# Designing a minibinder against SecB

The target is preprotein translocase subunit SecB from Bacteroidota: MLEAQKAAFSFESFKVPKFSYDEGNHLGTELNVGFLPSGQYNSESGKFELTLKFVTHDVGNENKVVFELTSISIFKFSPAVPFNEIPPFFYKNAIAIIFPYIRSFISTLTLQADTKLLKLGLMNLSNLEKPLIANTTEV

The starting binder is a 64-residue miniprotein: GYLRDLLIRKFSELPTEDNIELVKYLYEAEEVWLEEWKGRVYVNVRTKDGLVVYQLKNIEELYN

In silico complex, binder last:
């Protein structure tokens, strides 16, 4: 008979410790967006801390930040695994888990700030997996 | 889809604690897919509330 066993990692928490919105830095109708994922993994505890930074700039005013956000998400491997035993699909799955939380945060902010400038449209999350892997370190 | 419905039927046949929990997530699933790592097969279940991952044991039972 087919059996399941809960996998070794779980999503523990999500928070946004820092964000800013400056409408005055938005001069046009178009924004350039960037994501910078990074990770820190503790192989003794099994804690994976994922930091995802999101930044927008006005097109043609690239030195001025319109919106920025830093999110921190905690995942736990139970039991802890060595860093080289983290399944490669963890990284894309972790991004997929946190993205609805980021979208919800921005949607709430958009409503409260009475703005429609901060729209997360369709996004290709697969573009974030390689940068996350490359920017993940063991602590 | 077909994978979601198949897994619901198969896991319902053996009511272990993990199978019961997985079936609850499968009923709420927006997306279900399988992945393999180091000879192990995993089912990924995304709901609006997050993602859960279970390892499949006795994978040959999917073909019965």

All structures and binding effects described here are predicted by computation, and none has been measured in a laboratory.

## 1. What follows from changing binder lysine 10 to serine, phenylalanine 11 to glutamine and glutamate 61 to arginine?

The variant comes out behind in the prediction, so the starting design remains the parent sequence, meaning the best design so far. Lys10 and Phe11 in the binder's first helix and Glu61 in its third all rest against target Leu2. Phe11 also reaches target Glu3 and Ala4, and Glu61 reaches Met1. The variant cannot be placed reliably, but smaller or more polar groups at 10 and 11 may cover Leu2 poorly.

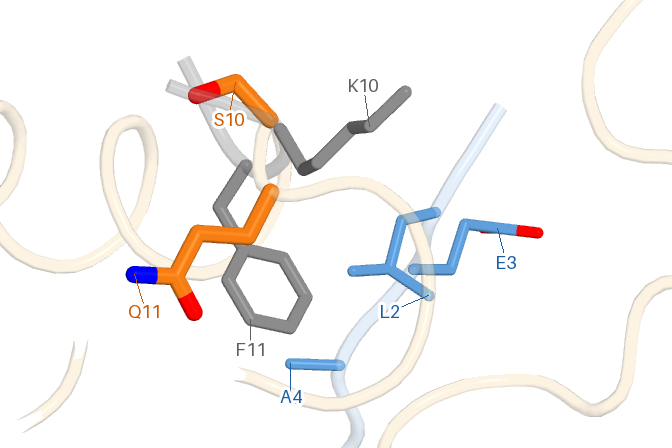
Phenylalanine 11 to glutamine and lysine 10 to serine are overlaid on the parent pose near target Leu2, Glu3 and Ala4, with old side chains gray, new ones orange and target residues blue. In every panel, a dashed line is a polar contact in that particular model; the discussion ignores those that don't recur across predictions.

## 2. How does the binder fare with leucine 14 to methionine, asparagine 19 to lysine and aspartate 49 to leucine?

Computed binding goes down, and the changes are dropped. Loop residue Leu14 lies against target Met1 and Glu3, while Asp49 only grazes target Tyr101. Asn19, in the second helix, hydrogen-bonds to the backbone of target Leu2 and Ala4. Lysine probably cannot copy that short amide's bonds, although the variant's pose is uncertain and no single change can be blamed.

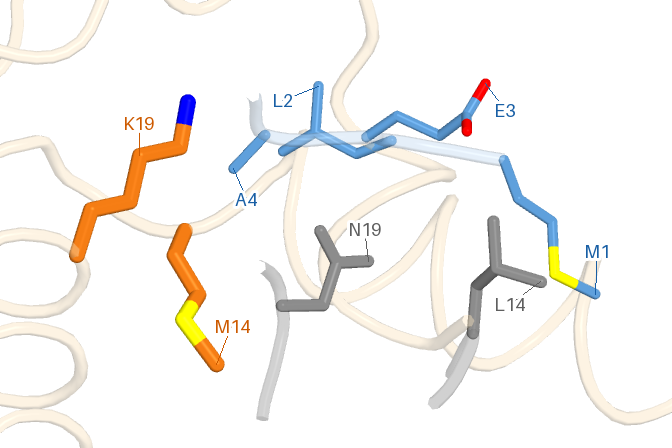
Asparagine 19 to lysine and leucine 14 to methionine are overlaid on the parent pose beside target Met1 through Ala4.

## 3. What about binder asparagine 44 to glutamine, aspartate 49 to glutamate and glutamate 61 to asparagine?

This set is predicted to be damaging and is not kept. Asn44, on the second strand, only brushes target Phe89 and Asn93, and loop residue Asp49 is similarly marginal. Shortening Glu61 could remove its contact with target Met1 and Leu2, but there is no dependable pose to confirm this.

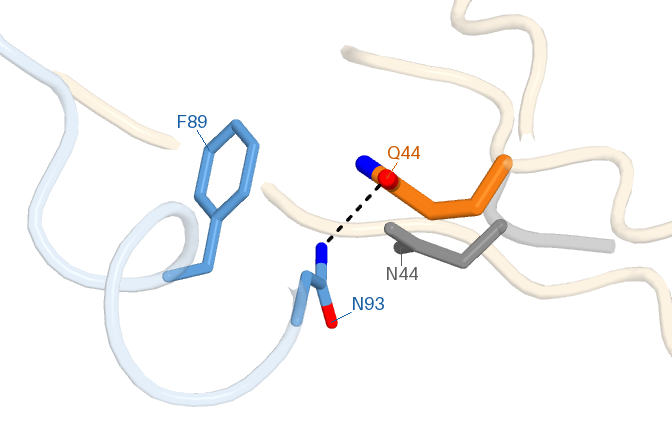
Asparagine 44 to glutamine is shown with target Phe89 and Asn93.

## 4. What does changing binder glutamate 13 to leucine do?

The variant is predicted to bind more weakly, so the parent sequence stands. Glu13, in the first helix, makes only glancing contact with target Met1. Leucine might seem a natural partner for methionine, yet no clear binding arrangement emerges. The position may be largely exposed to water, where a charged group is more comfortable.

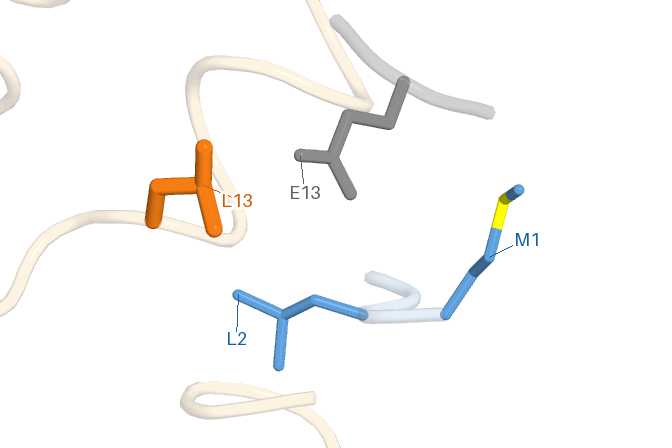
Glutamate 13 to leucine is overlaid on the parent pose near target Met1 and Leu2.

## 5. How does binder glutamate 13 to lysine compare?

It is predicted to be tolerated, finishing about level with the parent sequence, which is retained. Lys13 lies against target Met1 more fully than glutamate does, without a clear benefit. Since the charge can be reversed, the negative charge itself is probably unimportant.

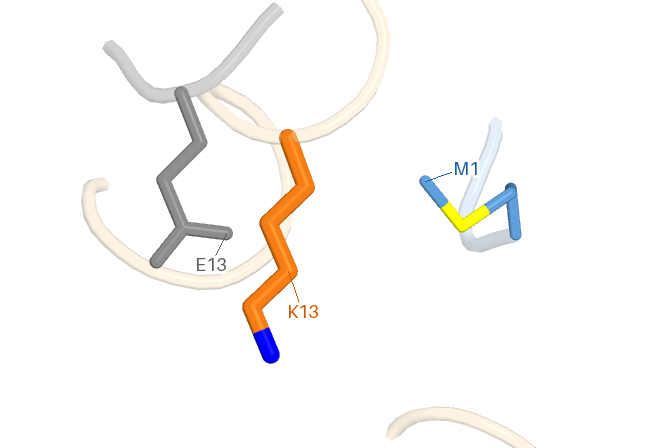
Glutamate 13 to lysine is shown beside target Met1.

## 6. What happens on changing binder tryptophan 37 to leucine?

Computed binding goes down, and tryptophan stays. From the first strand, Trp37 leans on target Pro87 and Pro88. Broad aromatic faces suit proline rings, and the smaller leucine probably covers them less well, though its position is unresolved.

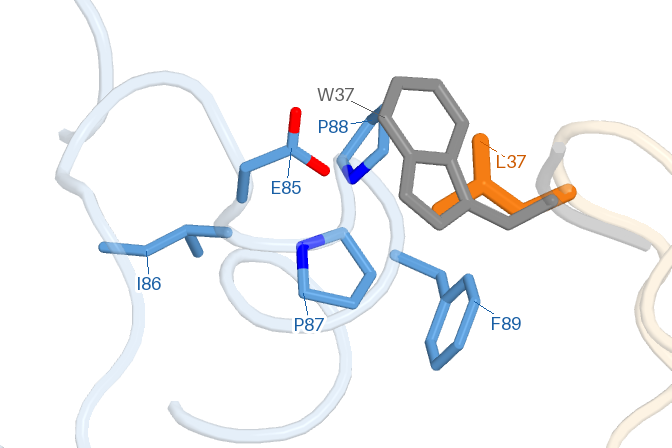
Tryptophan 37 to leucine is overlaid on the parent pose beside target Glu85 through Phe89.

## 7. What is the effect of binder phenylalanine 11 to leucine with leucine 51 to isoleucine?

The pair is predicted to be advantageous and gives a new parent sequence. Leu11 keeps contact with target Leu2 but gives up Glu3 and Ala4. On the third strand, Ile51 meets target Asn93 and Ile97 just as leucine does. Binder Leu56 now settles against target Ala4, while binder Lys57 loses its packing with Glu3 and Gln5. Both changes preserve hydrophobic character, but this mixed exchange of contacts does not explain the gain or show which is responsible.

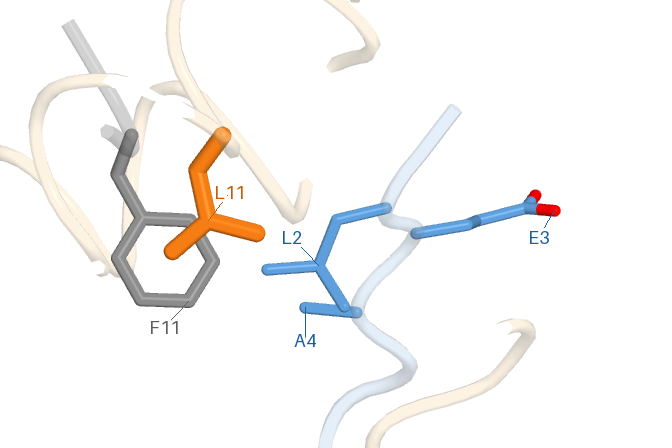
Phenylalanine 11 to leucine is shown with target Leu2, Glu3 and Ala4.

## 8. What comes of changing binder leucine 14 to lysine and leucine 22 to aspartate?

The variant falls far behind in the prediction and is discarded. Leu14 covers target Met1 and Glu3, and Leu22, in the second helix, lightly contacts target Ala4. With no trustworthy pose to inspect, a plausible cause is the cost of placing charges in nonpolar surroundings. Aspartate also tends to destabilize helices.

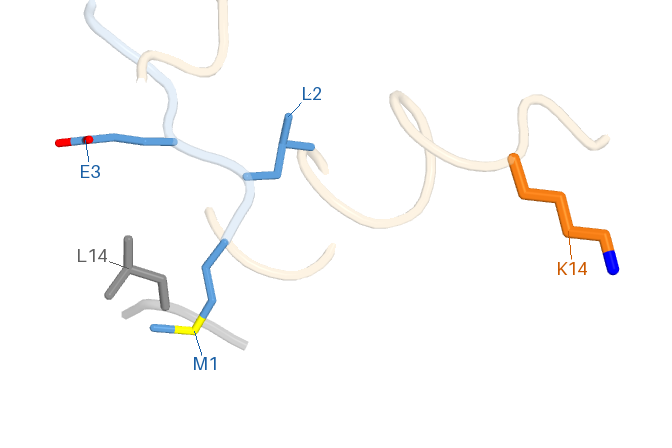
Leucine 14 to lysine is overlaid on the parent pose beside target Met1, Leu2 and Glu3.

## 9. How does the binder respond to glutamate 13 to phenylalanine?

It is predicted to bind much more weakly, so Glu13 remains. The faint contact with target Met1 gives way to a complex that cannot be modelled with confidence. Together with the leucine result, this suggests that hydrophobic side chains suit this edge of the interface poorly.

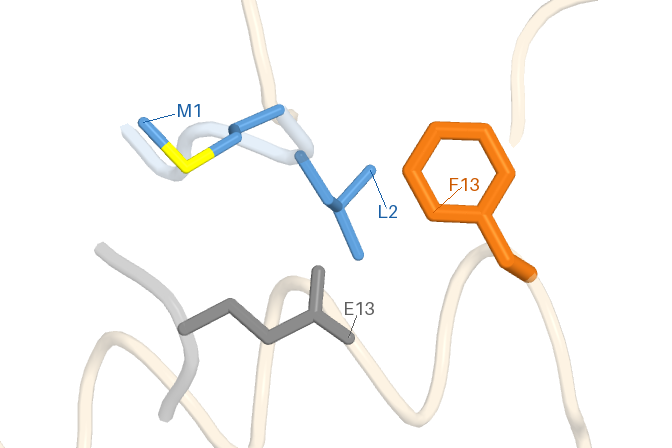
Glutamate 13 to phenylalanine is overlaid on the parent pose near target Met1 and Leu2.

## 10. What does changing binder valine 53 to threonine do?

Computed binding goes up, and this variant becomes the parent sequence. On the third strand, Thr53 keeps valine's backbone hydrogen bond to target Ala7 and its packing against Ala7 and Phe9, and it also reaches target Phe89. Threonine has the same branched, strand-friendly shape as valine, with a hydroxyl replacing a methyl. That may allow a closer fit without disturbing the strand.

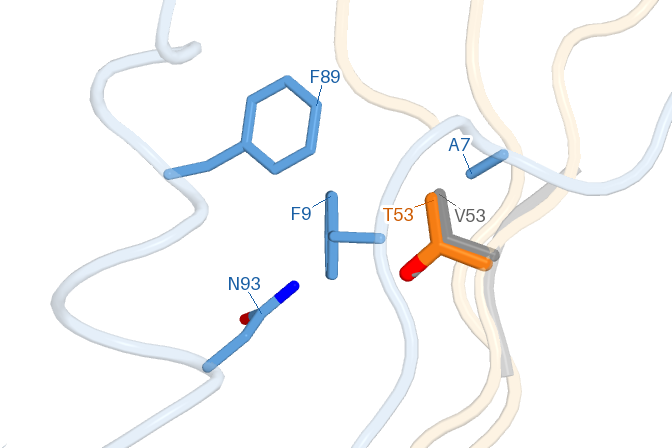
Valine 53 to threonine is shown with target Ala7, Phe9, Phe89 and Asn93.

## 11. What results from binder leucine 56 to alanine, asparagine 58 to aspartate and leucine 62 to methionine?

These changes are predicted to be severely damaging and are left out. Leu56, on the third strand, contacts target Ala4, and loop residue Asn58 hydrogen-bonds to the backbone of target Met1. Leu62, in the third helix, just skims target Leu2. Alanine may leave a gap, and aspartate lacks asparagine's hydrogen-bond donor, but the uncertain pose leaves both explanations tentative.

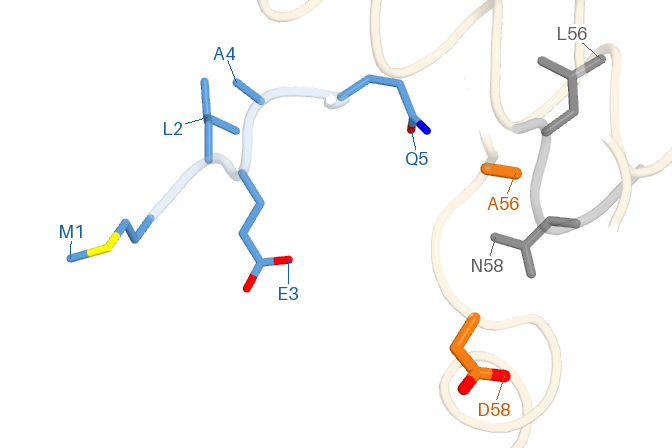
Leucine 56 to alanine and asparagine 58 to aspartate are shown with target Met1 through Gln5.

## 12. What happens on changing binder tyrosine 42 to asparagine?

Computed binding goes down sharply, and the parent sequence is unchanged. Tyr42, on the second strand, sets its ring against target Phe89. The variant finds no reliable placement, perhaps because a small amide leaves Phe89 without enough aromatic cover in this background.

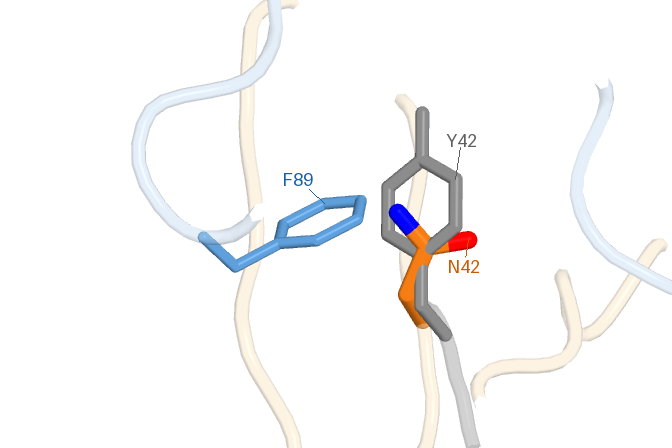
Tyrosine 42 to asparagine is shown beside target Phe89.

## 13. How does binder glutamate 13 to aspartate fare?

The change is predicted to be roughly neutral and is not adopted. Asp13, like glutamate, hardly reaches target Met1. The charged residues tried here all perform similarly, while both hydrophobic ones fall behind, which fits a position that mostly faces water.

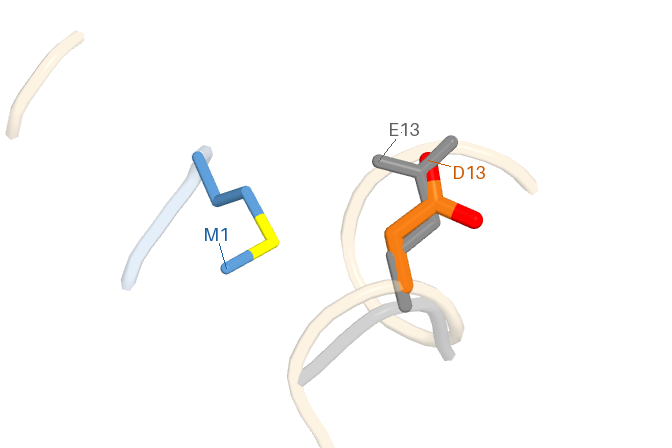
Glutamate 13 to aspartate is shown beside target Met1.

## 14. What follows from binder lysine 10 to arginine, tyrosine 42 to asparagine and asparagine 44 to phenylalanine?

The combination comes out ahead in the prediction, and all three changes enter the parent sequence. Arg10 still rests on target Leu2, and Asn42 still contacts target Phe89. Where Asn44 hydrogen-bonds to target Asn93 in the previous parent, Phe44 presses against Phe9, Phe89 and Asn93. Binder Trp33 and Glu35 gain hydrogen bonds to Asn93, and binder Trp37 reaches Phe89. In exchange, binder Ile51 leaves Asn93, and binder Thr53 loses its backbone bond and packing with target Ala7.

Asn42 alone is heavily penalized in trial 12, so its companions evidently compensate. Phe44 plausibly replaces the aromatic cover lost at 42, although its effect is not separated from that of Arg10.

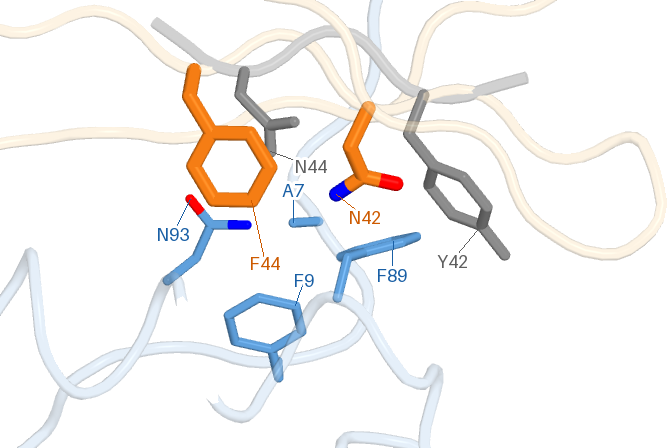
Asparagine 44 to phenylalanine and tyrosine 42 to asparagine are shown with target Ala7, Phe9, Phe89 and Asn93.

## 15. What about binder leucine 14 to glutamate with lysine 57 to arginine?

The variant is predicted to bind far more weakly and is set aside. Leu14 lies against target Met1 and Glu3, so a glutamate there could be repelled by Glu3. In this parent, Lys57 on the third strand pairs its backbone with target Glu3, lies along Glu3 and Gln5, and hydrogen-bonds to Gln5. Arginine's bulkier tip might disturb that fit. The pose is too uncertain to distinguish these possibilities.

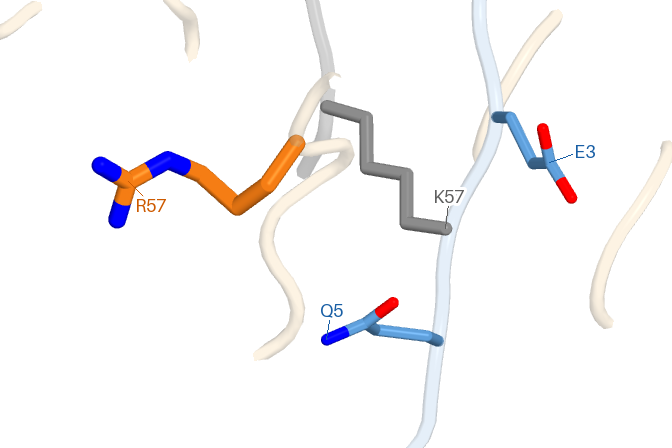
Lysine 57 to arginine is overlaid on the parent pose beside target Glu3 and Gln5.

## 16. What is the effect of changing binder glutamate 35 to tryptophan?

It is predicted to be strongly damaging, so glutamate is kept. Glu35, on the first strand, lies against target Phe89, forms a salt bridge with Lys92 and hydrogen-bonds to Asn93. Tryptophan cannot form that salt bridge and may crowd the site, which could explain why no convincing pose appears.

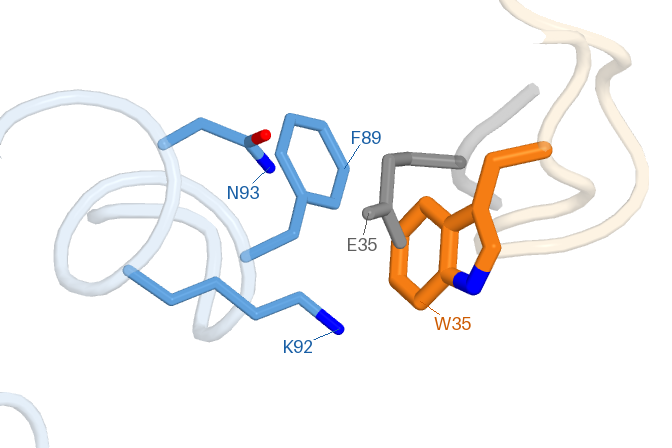
Glutamate 35 to tryptophan is overlaid on the parent pose with target Phe89, Lys92 and Asn93.

## 17. What comes of changing binder leucine 7 to alanine?

The variant is predicted to bind more tightly and takes over as the parent sequence. Leu7, in the first helix, only grazes target Leu2, and Ala7 makes no lasting target contact. Binder Tyr54 also loses contact with target Lys6. These contacts do not explain the gain, which may be indirect, since alanine is small and favors helices.

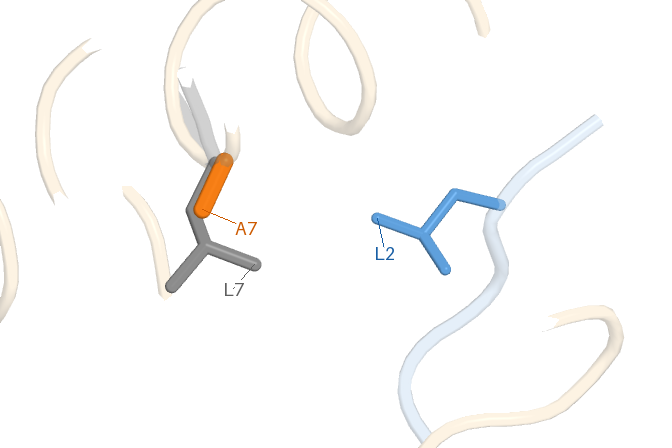
Leucine 7 to alanine is shown near target Leu2.

## 18. How does the binder fare with leucine 11 to methionine, asparagine 19 to valine and asparagine 58 to glutamine?

Computed binding drops steeply, and none of the changes is retained. Leu11 contacts target Leu2, Asn19 bonds to the backbone of target Leu2 and Ala4, and Asn58 bonds to that of Met1. Valine's side chain cannot hydrogen-bond, and glutamine may overreach. Disrupted backbone recognition is a reasonable inference, though the variant has no settled pose.

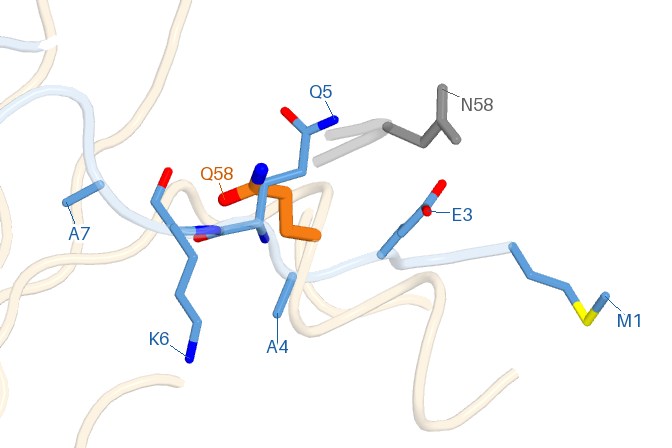
Asparagine 58 to glutamine is overlaid on the parent pose with target Met1 and Glu3 through Ala7.

## 19. What does changing binder tyrosine 54 to isoleucine do?

The variant comes out far behind in the prediction, and Tyr54 stays. On the third strand, tyrosine sits firmly against target Ala4, whereas isoleucine only skims Ala4, Gln5 and Ala7. Binder Asp18 gains contact with target Gln5, and binder Gln55 hydrogen-bonds to Gln5 and meets Ala7. These additions apparently cannot make up for losing the broad ring.

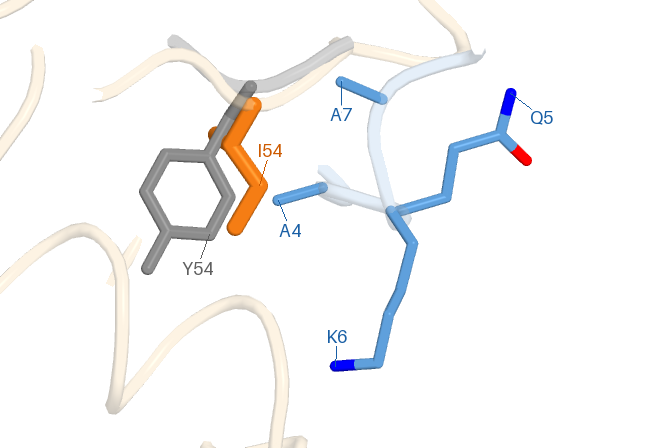
Tyrosine 54 to isoleucine is shown with target Ala4, Gln5, Lys6 and Ala7.

## The best design and what this target wants

The best design comes from trial 17 and is predicted to bind far more tightly than the start, with a confidently modelled interface. Its new residues are Ala7, Arg10, Leu11, Asn42, Phe44, Ile51 and Thr53.

Its sequence is: GYLRDLAIRRLSELPTEDNIELVKYLYEAEEVWLEEWKGRVNVFVRTKDGIVTYQLKNIEELYN

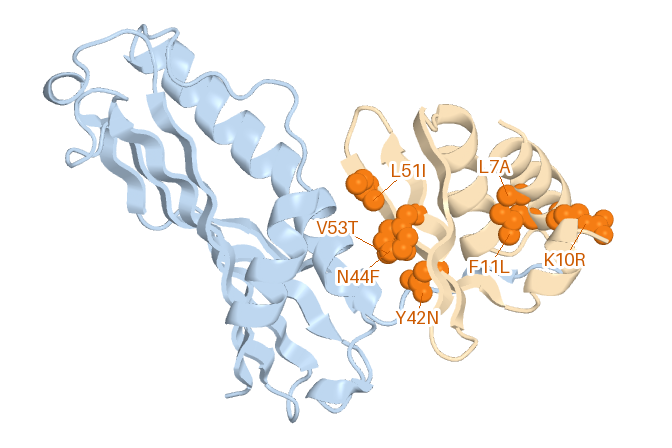
The final complex shows the target in pale blue and the binder in pale orange, with side chains that differ from the start as orange spheres.

Along the target's N-terminal segment, the predictions favor backbone hydrogen bonds surrounded by nonpolar packing. Binder Gln55 and Lys57 pair with the backbone of target Gln5 and Glu3, and the short amides of binder Asn19 and Asn58 hold the backbone of Met1, Leu2 and Ala4. Binder Leu11, Leu14, Leu22, Tyr54, Leu56 and Leu62 enclose this segment, helped by the long side chains of Arg10 and Glu61.

Around target Phe9, Pro87, Pro88 and Phe89, the predictions favor aromatic cover, supplied by binder Trp37 and Phe44. Nearby, branched side chains suit binder positions 51 and 53, with Ile51 against target Ala96 and Ile97, and Thr53 against Phe9. Complementary charges complete the modelled interface: binder Glu35 pairs with target Lys92, binder Lys38 with Glu85, and binder Asp18 with Lys6.

The predictions argue against hydrophobic residues at binder position 13, smaller aliphatic replacements for Trp37 or Tyr54, a bulky ring in place of Glu35, and removing the ring at 42 without compensation. Charges at binder positions 14 and 22 and replacements for Asn19 or Asn58 also look best avoided, though these are tested only alongside other changes.